The starting design was an antibody Fv directed at an XRE family transcriptional regulator from Saccharospirillaceae.

Target sequence: MQHQVQKLAIIIDENALEMIDFANCLGISERKAQAICSGEKPLSATLARQIEQTFFKPYRWLDIEESDTSEGPSNDLFG

Starting design: VH: QVQLVQSGAEVKKPGASVKVSCKASGYTFTWYFLNWVRQAPGQGLEWMGLIEPLYGKTNYAQKLQGRVTMTTDTSTSTAYMELRSLRSDDTAVYYCARIAGLKLFDYWGQGTLVTVSS VL: DIQMTQSPSSLSASVGDRVTITCKASQNIIIFLGWYQQKPGKAPKRLIYSASKLASGVPSRFSGSGSGTEFTLTISNLQPEDFATYYCQQNKNYRATFGQGTKLEIK

Predicted complex (target, then binder):
């Protein structure tokens, strides 16, 4: 689920979120938020749908694998 | 550079319909919802509805339900708002706006004046 | 729908003053709250997002605070360009609502 980790990073970056804010918006612990954003723990389907709804992404946007964009990837986005 | 460019001003008679366009550029069109907001002269901002462009899902303001239709054309990255059975109190500037989660309406179109007069 | 009750509806102040505008949500909106400035004939301009985050290019004399149901916009050291109408807006769900606006006038 590496594309989900990349898309979670996009949500965090575009919303200027700290992990505690991301966690509070979802009603989960900061530790769980860190684990799913790093890929340490898998993202459940239920939580994926909640994230999409919370941050105004389309249904199953986290599951859709995208091809490259004309803007190219940002190296800073993923460390 | 995210841009939302709207169609030009319109003058309509009561009972007619109007369709305002909002062409998006500078971002992945299907990743973000678009909202429509209007403002009658001297009045506050009134949310009209939103559309999710990947599947075309919409939510409309209750008072406009049945008179408004929002659509998108993903091949041209363009959103449309159609308001039917126009009345004089529909005279307003109509805006499209992108929503980015907690950043809310981060980009706005320039506005489209719709004048409804007999 | 989530109602946004904004107060005051209008207010008069002098250059250099500090003013506070409040919004109350009828339901918990966490931090899904923004503040917008609008001048006559112009589209609204976002000042604050995520309740307290300053939008790019907005002077630091603007600040937002609050979470849950009560939110404030504070403008310190008012400047002539700050006399405008201000709106709060929630988007916790897929049905945005705006406060009715606060017209800030020069005294």
């Amino acid at each position: 689920m590496q594309h989900q980790v990349q898309k979670l990073a996009i949500i965090i970056d575009e919303n200027a979120l700290e992990m505690i804010d991301f966690a509070n918006c979802l009603g989960i612990s900061e530790r769980k938020a860190q684990a799913i954003c790093s890929g340490e723990k898998p993202l459940s389907a239920t939580l994926a749908r909640q994230i999409e709804q919370t941050f105004f992404k389309p249904y199953r946007w986290l599951d859709i694998e995208e091809s490259d964009t004309s803007e190219g990837p940002s190296n800073d986005l993923f460390g | 550079q995210v841009q939302l460019v709207q169609s030009g001003a319109e003058v309509k008679k009561p009972g007619a319909s109007v369709k305002v366009s909002c062409k998006a550029s500078g971002y992945t069109f299907t990743w973000y919802f678009l909202n429509w907001v209007r403002q009658a002269p001297g009045q506050g901002l009134e949310w009209m509805g939103l559309i999710e462009p990947l599947y075309g899902k919409t939510n409309y303001a209750q008072k406009l339900q049945g008179r408004v239709t929002m659509t998108t054309d993903t091949s041209t990255s363009t959103a449309y708002m159609e308001l039917r059975s126009l009345r004089s109190d529909d005279t307003a500037v109509y805006y499209c706006a992108r929503i980015a989660g907690l950043k809310l309406f981060d980009y706005w179109g320039q506005g489209t004046l719709v004048t409804v007069s007999s | 729908d989530i109602q946004m009750t904004q107060s005051p509806s209008s207010l008069s102040a002098s250059v250099g003053d500090r003013v506070t505008i409040t919004c109350k949500a009828s339901q918990n909106i966490i931090i899904f709250l923004g503040w917008y400035q609008q001048k006559p004939g112009k589209a609204p301009k976002r000042l604050i997002y995520s309740a307290s985050k300053l939008a790019s290019g907005v002077p630091s004399r603007f600040s937002g605070s609050g979470s849950g149901t009560e939110f404030t916009l504070t403008i310190s050291n008012l400047q002539p360009e700050d006399f405008a109408t201000y709106y709060c807006q929630q988007n916790k769900n897929y049905r945005a609502t705006f406060g009715q606006g606060t017209k800030l006038e020069i005294k």

All structures and effects described here came from a prediction model, not from measurement, and real binding may differ. Binder residues carry H: for the heavy chain or L: for the light chain, and target residues have no prefix. Numbering runs sequentially along each chain.

Target F56 lay among H:F33, H:I99, L:N91 and L:Y94. In CDR-H3, H:L102 rested against N15, L17, C25 and F55, while CDR-L1 also covered C25. In CDR-H1, H:W31 met I10, W61 and E66, and H:Y32 hydrogen-bonded to E14. Each round mutated the best design so far, called the template.

## Round 1: H:G101N

H:G101, in CDR-H3, only grazed N15, F55 and F56. The model output for H:G101N was greatly impaired binding. The asparagine hydrogen-bonded to the T54 backbone and pressed against F55 and F56, while H:L102 lost C25. In this pose, the added side chain may have displaced its neighbour.

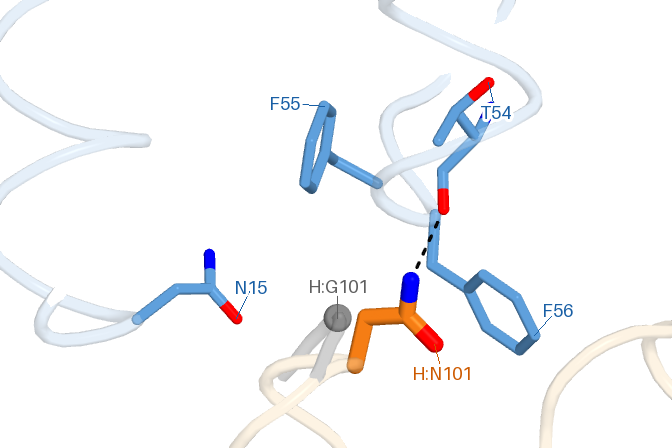
H:G101N is shown with the old side chain in gray, the new one in orange, and target N15, T54, F55 and F56 in blue. Throughout, dashed lines are the polar contacts of just the one model drawn; a bond that most other predictions lack is treated as absent in the text.

## Round 2: H:K57N

H:K57, in CDR-H2, had no consistent target contact. With H:K57N applied, binding was predicted to persist about unchanged, and the template was kept. The asparagine found no partner either, so the lost charge probably mattered little.

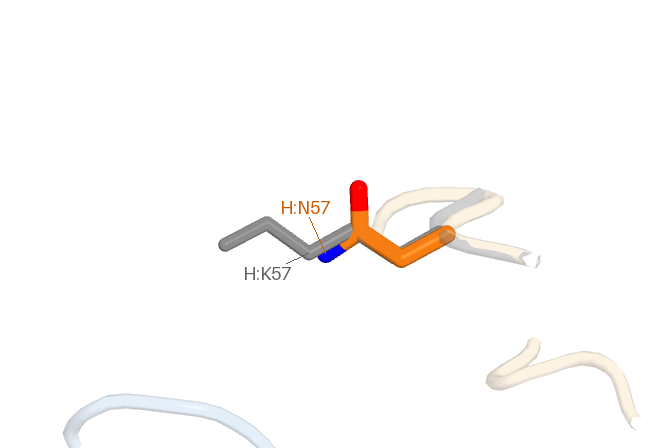
H:K57N is shown with no target residue near enough to draw.

## Round 3: H:Y32D

H:Y32 lay against E14 and hydrogen-bonded to it. For H:Y32D, the model expected binding to fall. The aspartate formed a salt bridge with K57 but put negative charge beside E14, and H:W31 lost its hydrogen bonds to K57 and E66. Repulsion and lost bonds probably outweighed the new pairing.

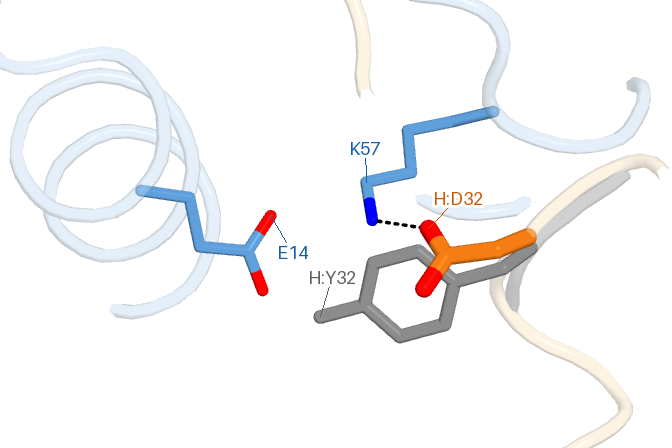
H:Y32D is shown with target E14 and K57.

## Round 4: H:I99L

H:I99, in CDR-H3, sat against F56. Predicted binding after H:I99L was weaker. Leucine still reached F56, but H:W31 lost its backbone hydrogen bond to K57 and H:F33 lost P58. Moving the side chain's branch point may have disturbed the fit of CDR-H1.

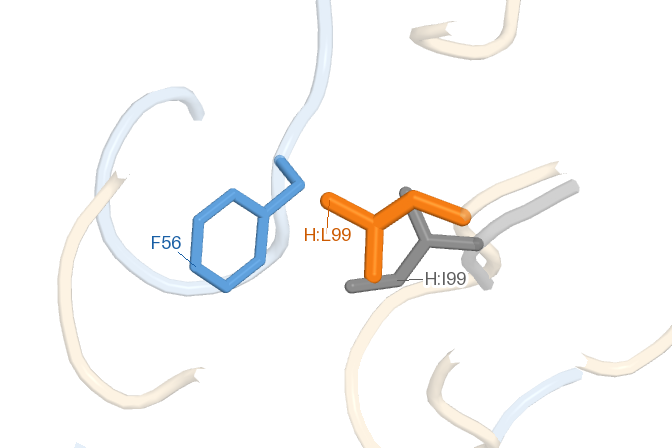
H:I99L is shown with target F56.

## Round 5: H:A100K

H:A100, in CDR-H3, made only glancing contact with N15. The H:A100K mutation boosted predicted affinity and entered the template. The lysine lay against E14, where its longer reach and positive charge plausibly suited the acidic surface, although no salt bridge was seen.

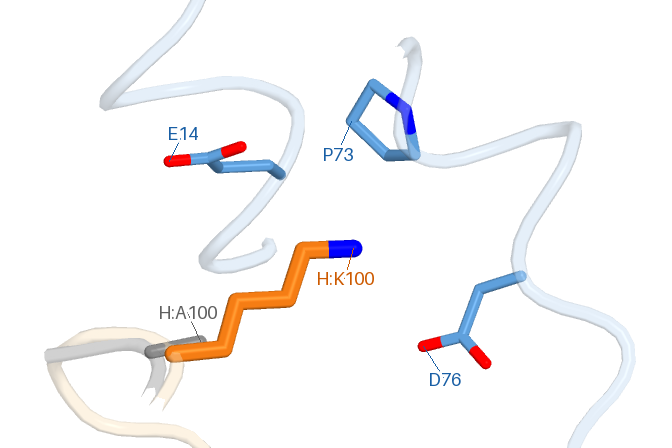
H:A100K is shown with target E14, P73 and D76.

## Round 6: H:F33A

H:F33, in CDR-H1, covered F56, K57 and P58. Judged against the template, H:F33A conferred greatly diminished binding in the model. Alanine held no steady contact, the pose shifted, and H:W31 lost its backbone bond to K57. New contacts from H:E52 to the Y59 backbone and H:L54 to W61 apparently could not replace the ring's broad surface.

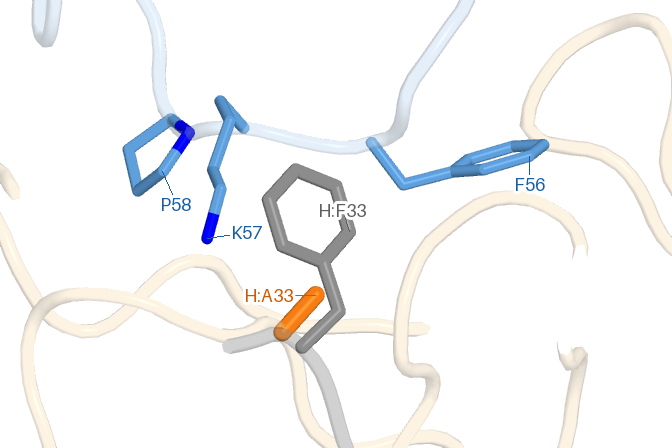
H:F33A is shown with target F56, K57 and P58.

## Round 7: H:Y55F

In this template, H:Y55 of CDR-H2 just brushed Y59 and I64. The model output for H:Y55F was essentially unaltered binding, and tyrosine stayed. Phenylalanine also brushed Y59, suggesting that the hydroxyl added little at this edge.

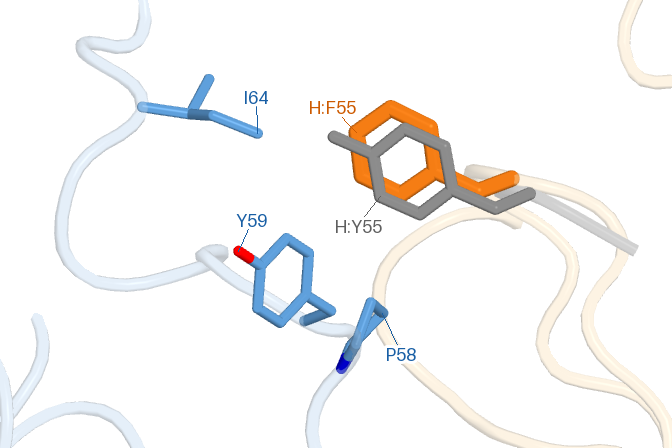
H:Y55F is shown with target P58, Y59 and I64.

## Round 8: H:L102F

H:L102 nestled against L17, C25 and F55, its backbone hydrogen-bonded to N15. With H:L102F applied, binding was expected to weaken. Phenylalanine kept those contacts and added T54, but the pose moved and L:N91 lost F56. The rigid ring was probably too bulky to fit without costs elsewhere.

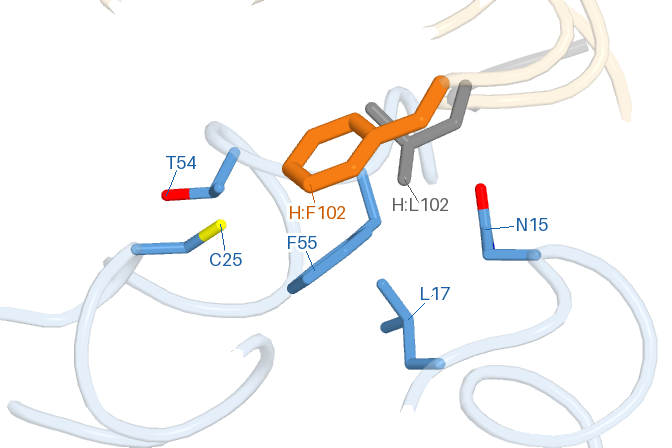
H:L102F is shown with target N15, L17, C25, T54 and F55.

## Round 9: H:L102M

The same leucine, on L17, C25 and F55, was changed to methionine. Computed binding after H:L102M was about the same, and leucine stayed. Methionine reproduced the packing and the backbone bond to N15, likely because a flexible hydrophobic chain could adapt to the same space.

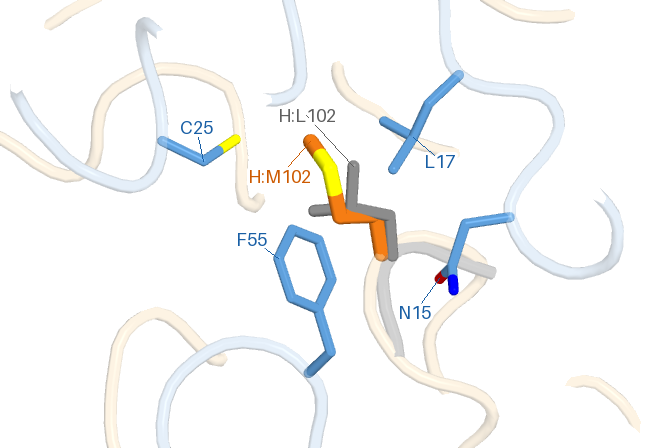
H:L102M is shown with target N15, L17, C25 and F55.

## Round 10: H:K103V

H:K103, in CDR-H3, touched N15 and hydrogen-bonded to the E14 backbone. The H:K103V mutation spared predicted affinity but was not carried forward. Valine kept N15 and lost the bond, while L:K53 and L:Y94 gained hydrogen bonds to the backbones of A16 and Q53, respectively. The lysine's bond seemed dispensable or readily offset.

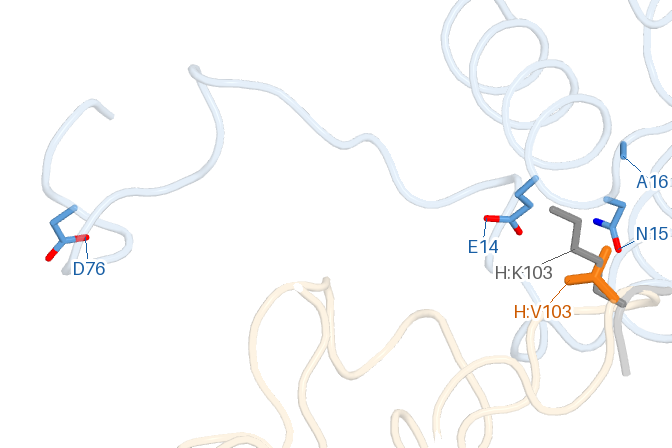
H:K103V is shown with target E14, N15, A16 and D76.

## Round 11: H:E52Q, H:K103P, L:K92Y and L:R95P

H:E52 of CDR-H2 rested on P58 and H:K103 engaged E14 and N15, while L:K92 and L:R95 of CDR-L3 had no stable contact. Judged against the template, the four mutations conferred sharply diminished predicted binding. The model could not place the binder reliably, so no contacts explained the result. Prolines can distort loops, but no single mutation could be blamed.

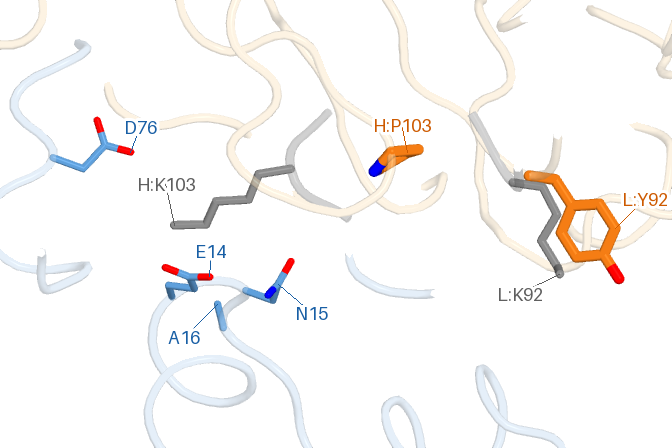
H:K103P and L:K92Y are laid onto the template's pose, with target E14, N15, A16 and D76.

## Round 12: H:Y27E

H:Y27, in CDR-H1, made no lasting contact with the target. The model output for H:Y27E was severely impaired binding. Glutamate made none either, yet the pose shifted, H:W31 lost I10 and its backbone bond to K57, and H:Y32 lost its bond to E14. The tyrosine may have supported the loop that positioned those residues.

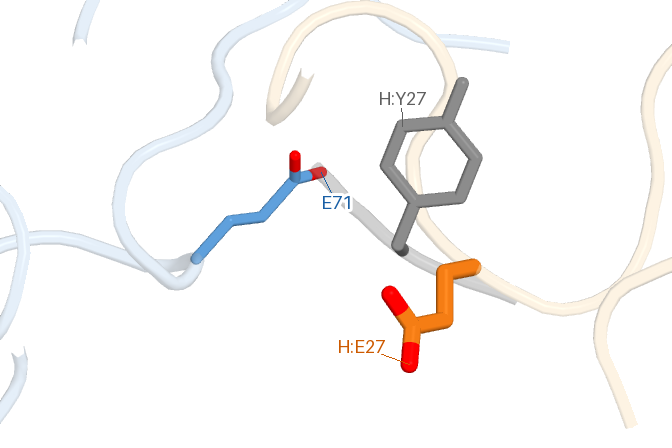
H:Y27E is shown with target E71.

## Round 13: H:K103G

H:K103 still touched N15 and bonded to the E14 backbone. With H:K103G applied, binding was predicted to strengthen, and this became the template. Glycine only skimmed F56, but L:I31 gained D21 and L:Y49 gained N15 and A16, while H:F33 lost P58. Removing the side chain entirely may have let the light chain settle closer.

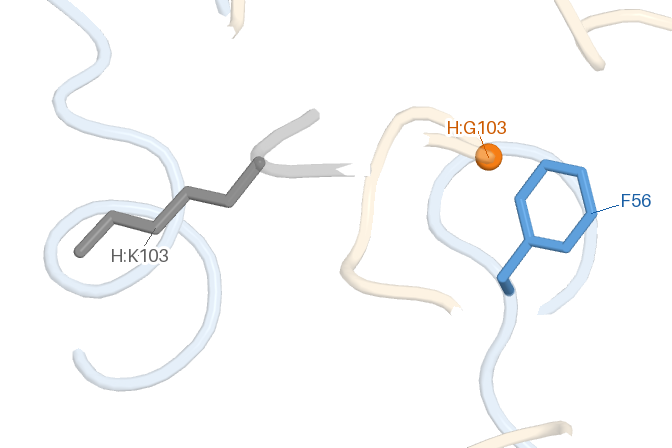
H:K103G is shown with target F56, the earlier binder laid onto the new pose.

## Round 14: H:L102Y

H:L102 now leaned on F55. For H:L102Y, the model expected binding to fall. Tyrosine reached N15, L17, C25 and F55, but L:I30 lost C25. As with phenylalanine, the ring seemed to gain contacts at the light chain's expense.

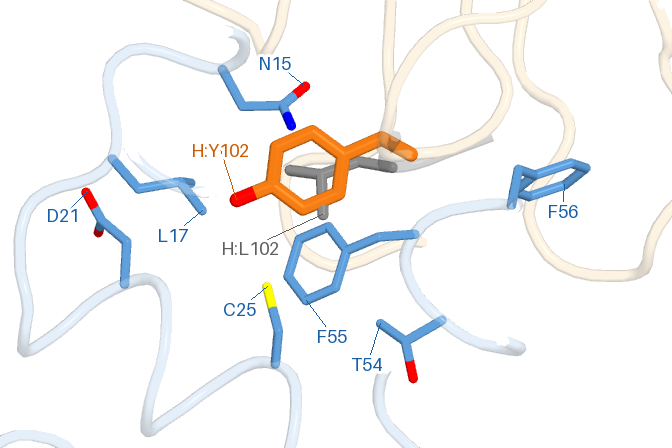
H:L102Y is shown with target N15, L17, D21, C25, T54, F55 and F56.

## Round 15: H:T30G, H:L102F, H:G103S and L:F32Y

H:T30 grazed P58, H:L102 lay on F55, H:G103 skimmed F56, and L:F32 of CDR-L1 covered C25 and T54. Modelled binding after these four mutations was much weaker. H:F102 engaged N15, F55 and F56, while H:G30 and H:S103 made only faint contact. H:F33 regained P58, but L:Y32 lost T54, L:I30 lost C25, and L:I31 lost D21 and C25. The loosening of CDR-L1 was consistent with crowding by a ring at H:102, though the mutations' effects could not be separated.

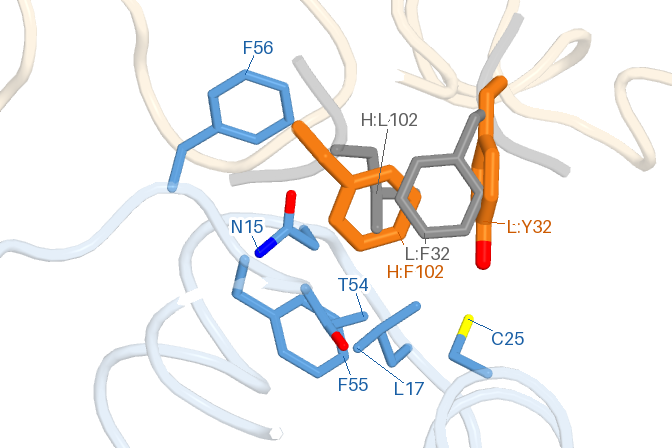
H:L102F and L:F32Y are shown with target N15, L17, C25, T54, F55 and F56.

## Round 16: L:N91F

L:N91, in CDR-L3, bordered F56. The L:N91F mutation heavily compromised predicted affinity. Phenylalanine still touched F56 and H:F33 regained P58, so the contacts did not explain the drop. The space may simply have been too tight for a ring.

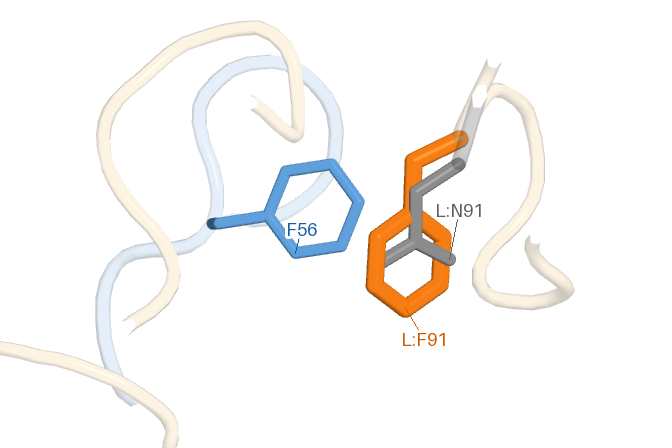
L:N91F is shown with target F56.

## Round 17: H:T30K, H:G101N, H:L104T and L:R95P

H:T30 brushed P58, and H:G101 lightly touched E14, N15, F55 and F56. Neither H:L104 nor L:R95 had a steady target contact. For these four mutations, the model expected binding to rise, and all entered the template.

The pose shifted, H:K30 formed a salt bridge with E66, and H:N101 hydrogen-bonded to N15 and the E14 backbone. H:T104 and L:P95 stayed off the target. H:W31 gained I64 and D68, and H:Y32 moved its hydrogen bond from E14 to D68, while L:Y49 lost A16 and L:Y94 lost its bond to Q53. H:G101N had fared badly alone in round 1, so its effect probably depended on its surroundings, which now included H:G103. No single mutation could take the credit.

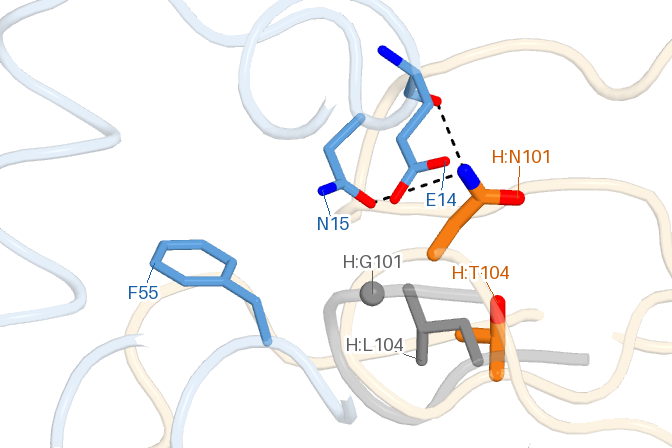
H:G101N and H:L104T are shown with target E14, N15 and F55.

## Round 18: H:Y32L

H:Y32 now rested against D68 and hydrogen-bonded to it. Judged against the template, H:Y32L conferred no clear change in predicted binding and was not adopted. In a shifted pose, leucine touched E71, H:T28 bonded to the backbones of S70 and E71, and H:W31 gained T69. These gains may have balanced the loss of E66 by H:K30 and H:W31, and of the H:N101 bond to N15.

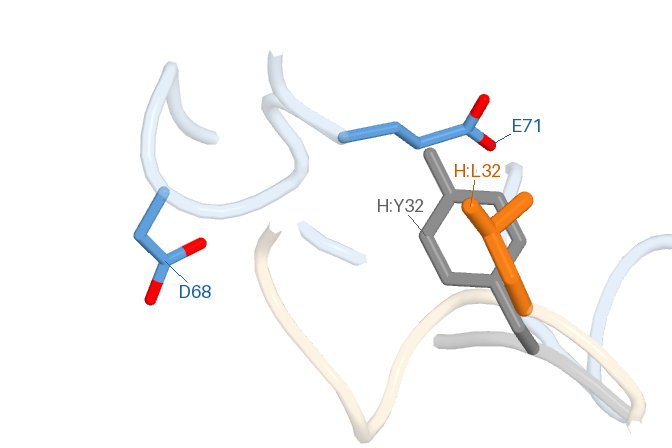
H:Y32L is shown with target D68 and E71.

## The best design and what the target favored

The best design came from round 17, with predicted binding far better than at the start and a confidently modelled interface. It carried H:T30K, H:A100K, H:G101N, H:K103G, H:L104T and L:R95P.

Final design: VH: QVQLVQSGAEVKKPGASVKVSCKASGYTFKWYFLNWVRQAPGQGLEWMGLIEPLYGKTNYAQKLQGRVTMTTDTSTSTAYMELRSLRSDDTAVYYCARIKNLGTFDYWGQGTLVTVSS VL: DIQMTQSPSSLSASVGDRVTITCKASQNIIIFLGWYQQKPGKAPKRLIYSASKLASGVPSRFSGSGSGTEFTLTISNLQPEDFATYYCQQNKNYPATFGQGTKLEIK

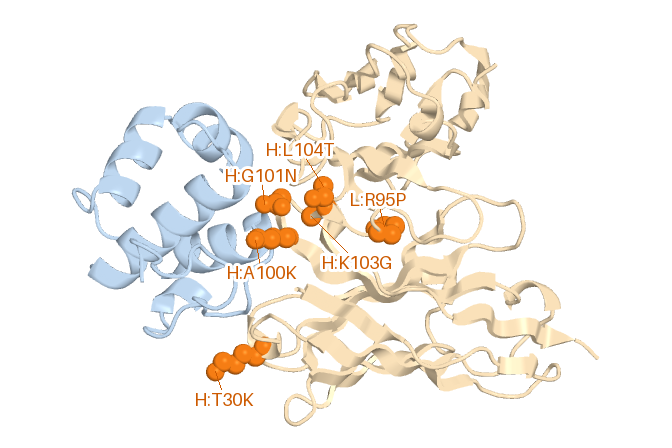
The whole final complex is shown with the target in pale blue, the binder in pale orange, and side chains that differ from the start as orange spheres.

The predictions favored a closely fitted, largely hydrophobic core around target F55, F56 and C25. That meant an aromatic ring at H:33, isoleucine over leucine at H:99, leucine or methionine at H:102, and the compact asparagine at L:91, with CDR-L1 covering C25. Glycine was preferred at H:103, apparently leaving room for the light chain.

Around that core, they favored positive charges and hydrogen-bond donors facing the target's acidic residues. In the best design, H:K100 and H:R98 paired with E71, H:K30 paired with E66, and H:Y32 bonded to D68, while H:W31 spread over W61, I64, E66 and D68. H:K30 and H:N101 were supported only as part of a combination, and leucine could replace H:Y32 in that design. H:55 and H:57 tolerated the substitutions tried.

The predictions disfavored acidic residues at H:27 and H:32, removal of the H:33 ring, and aromatic side chains at H:102 or L:91, even where the larger residue touched more of the target.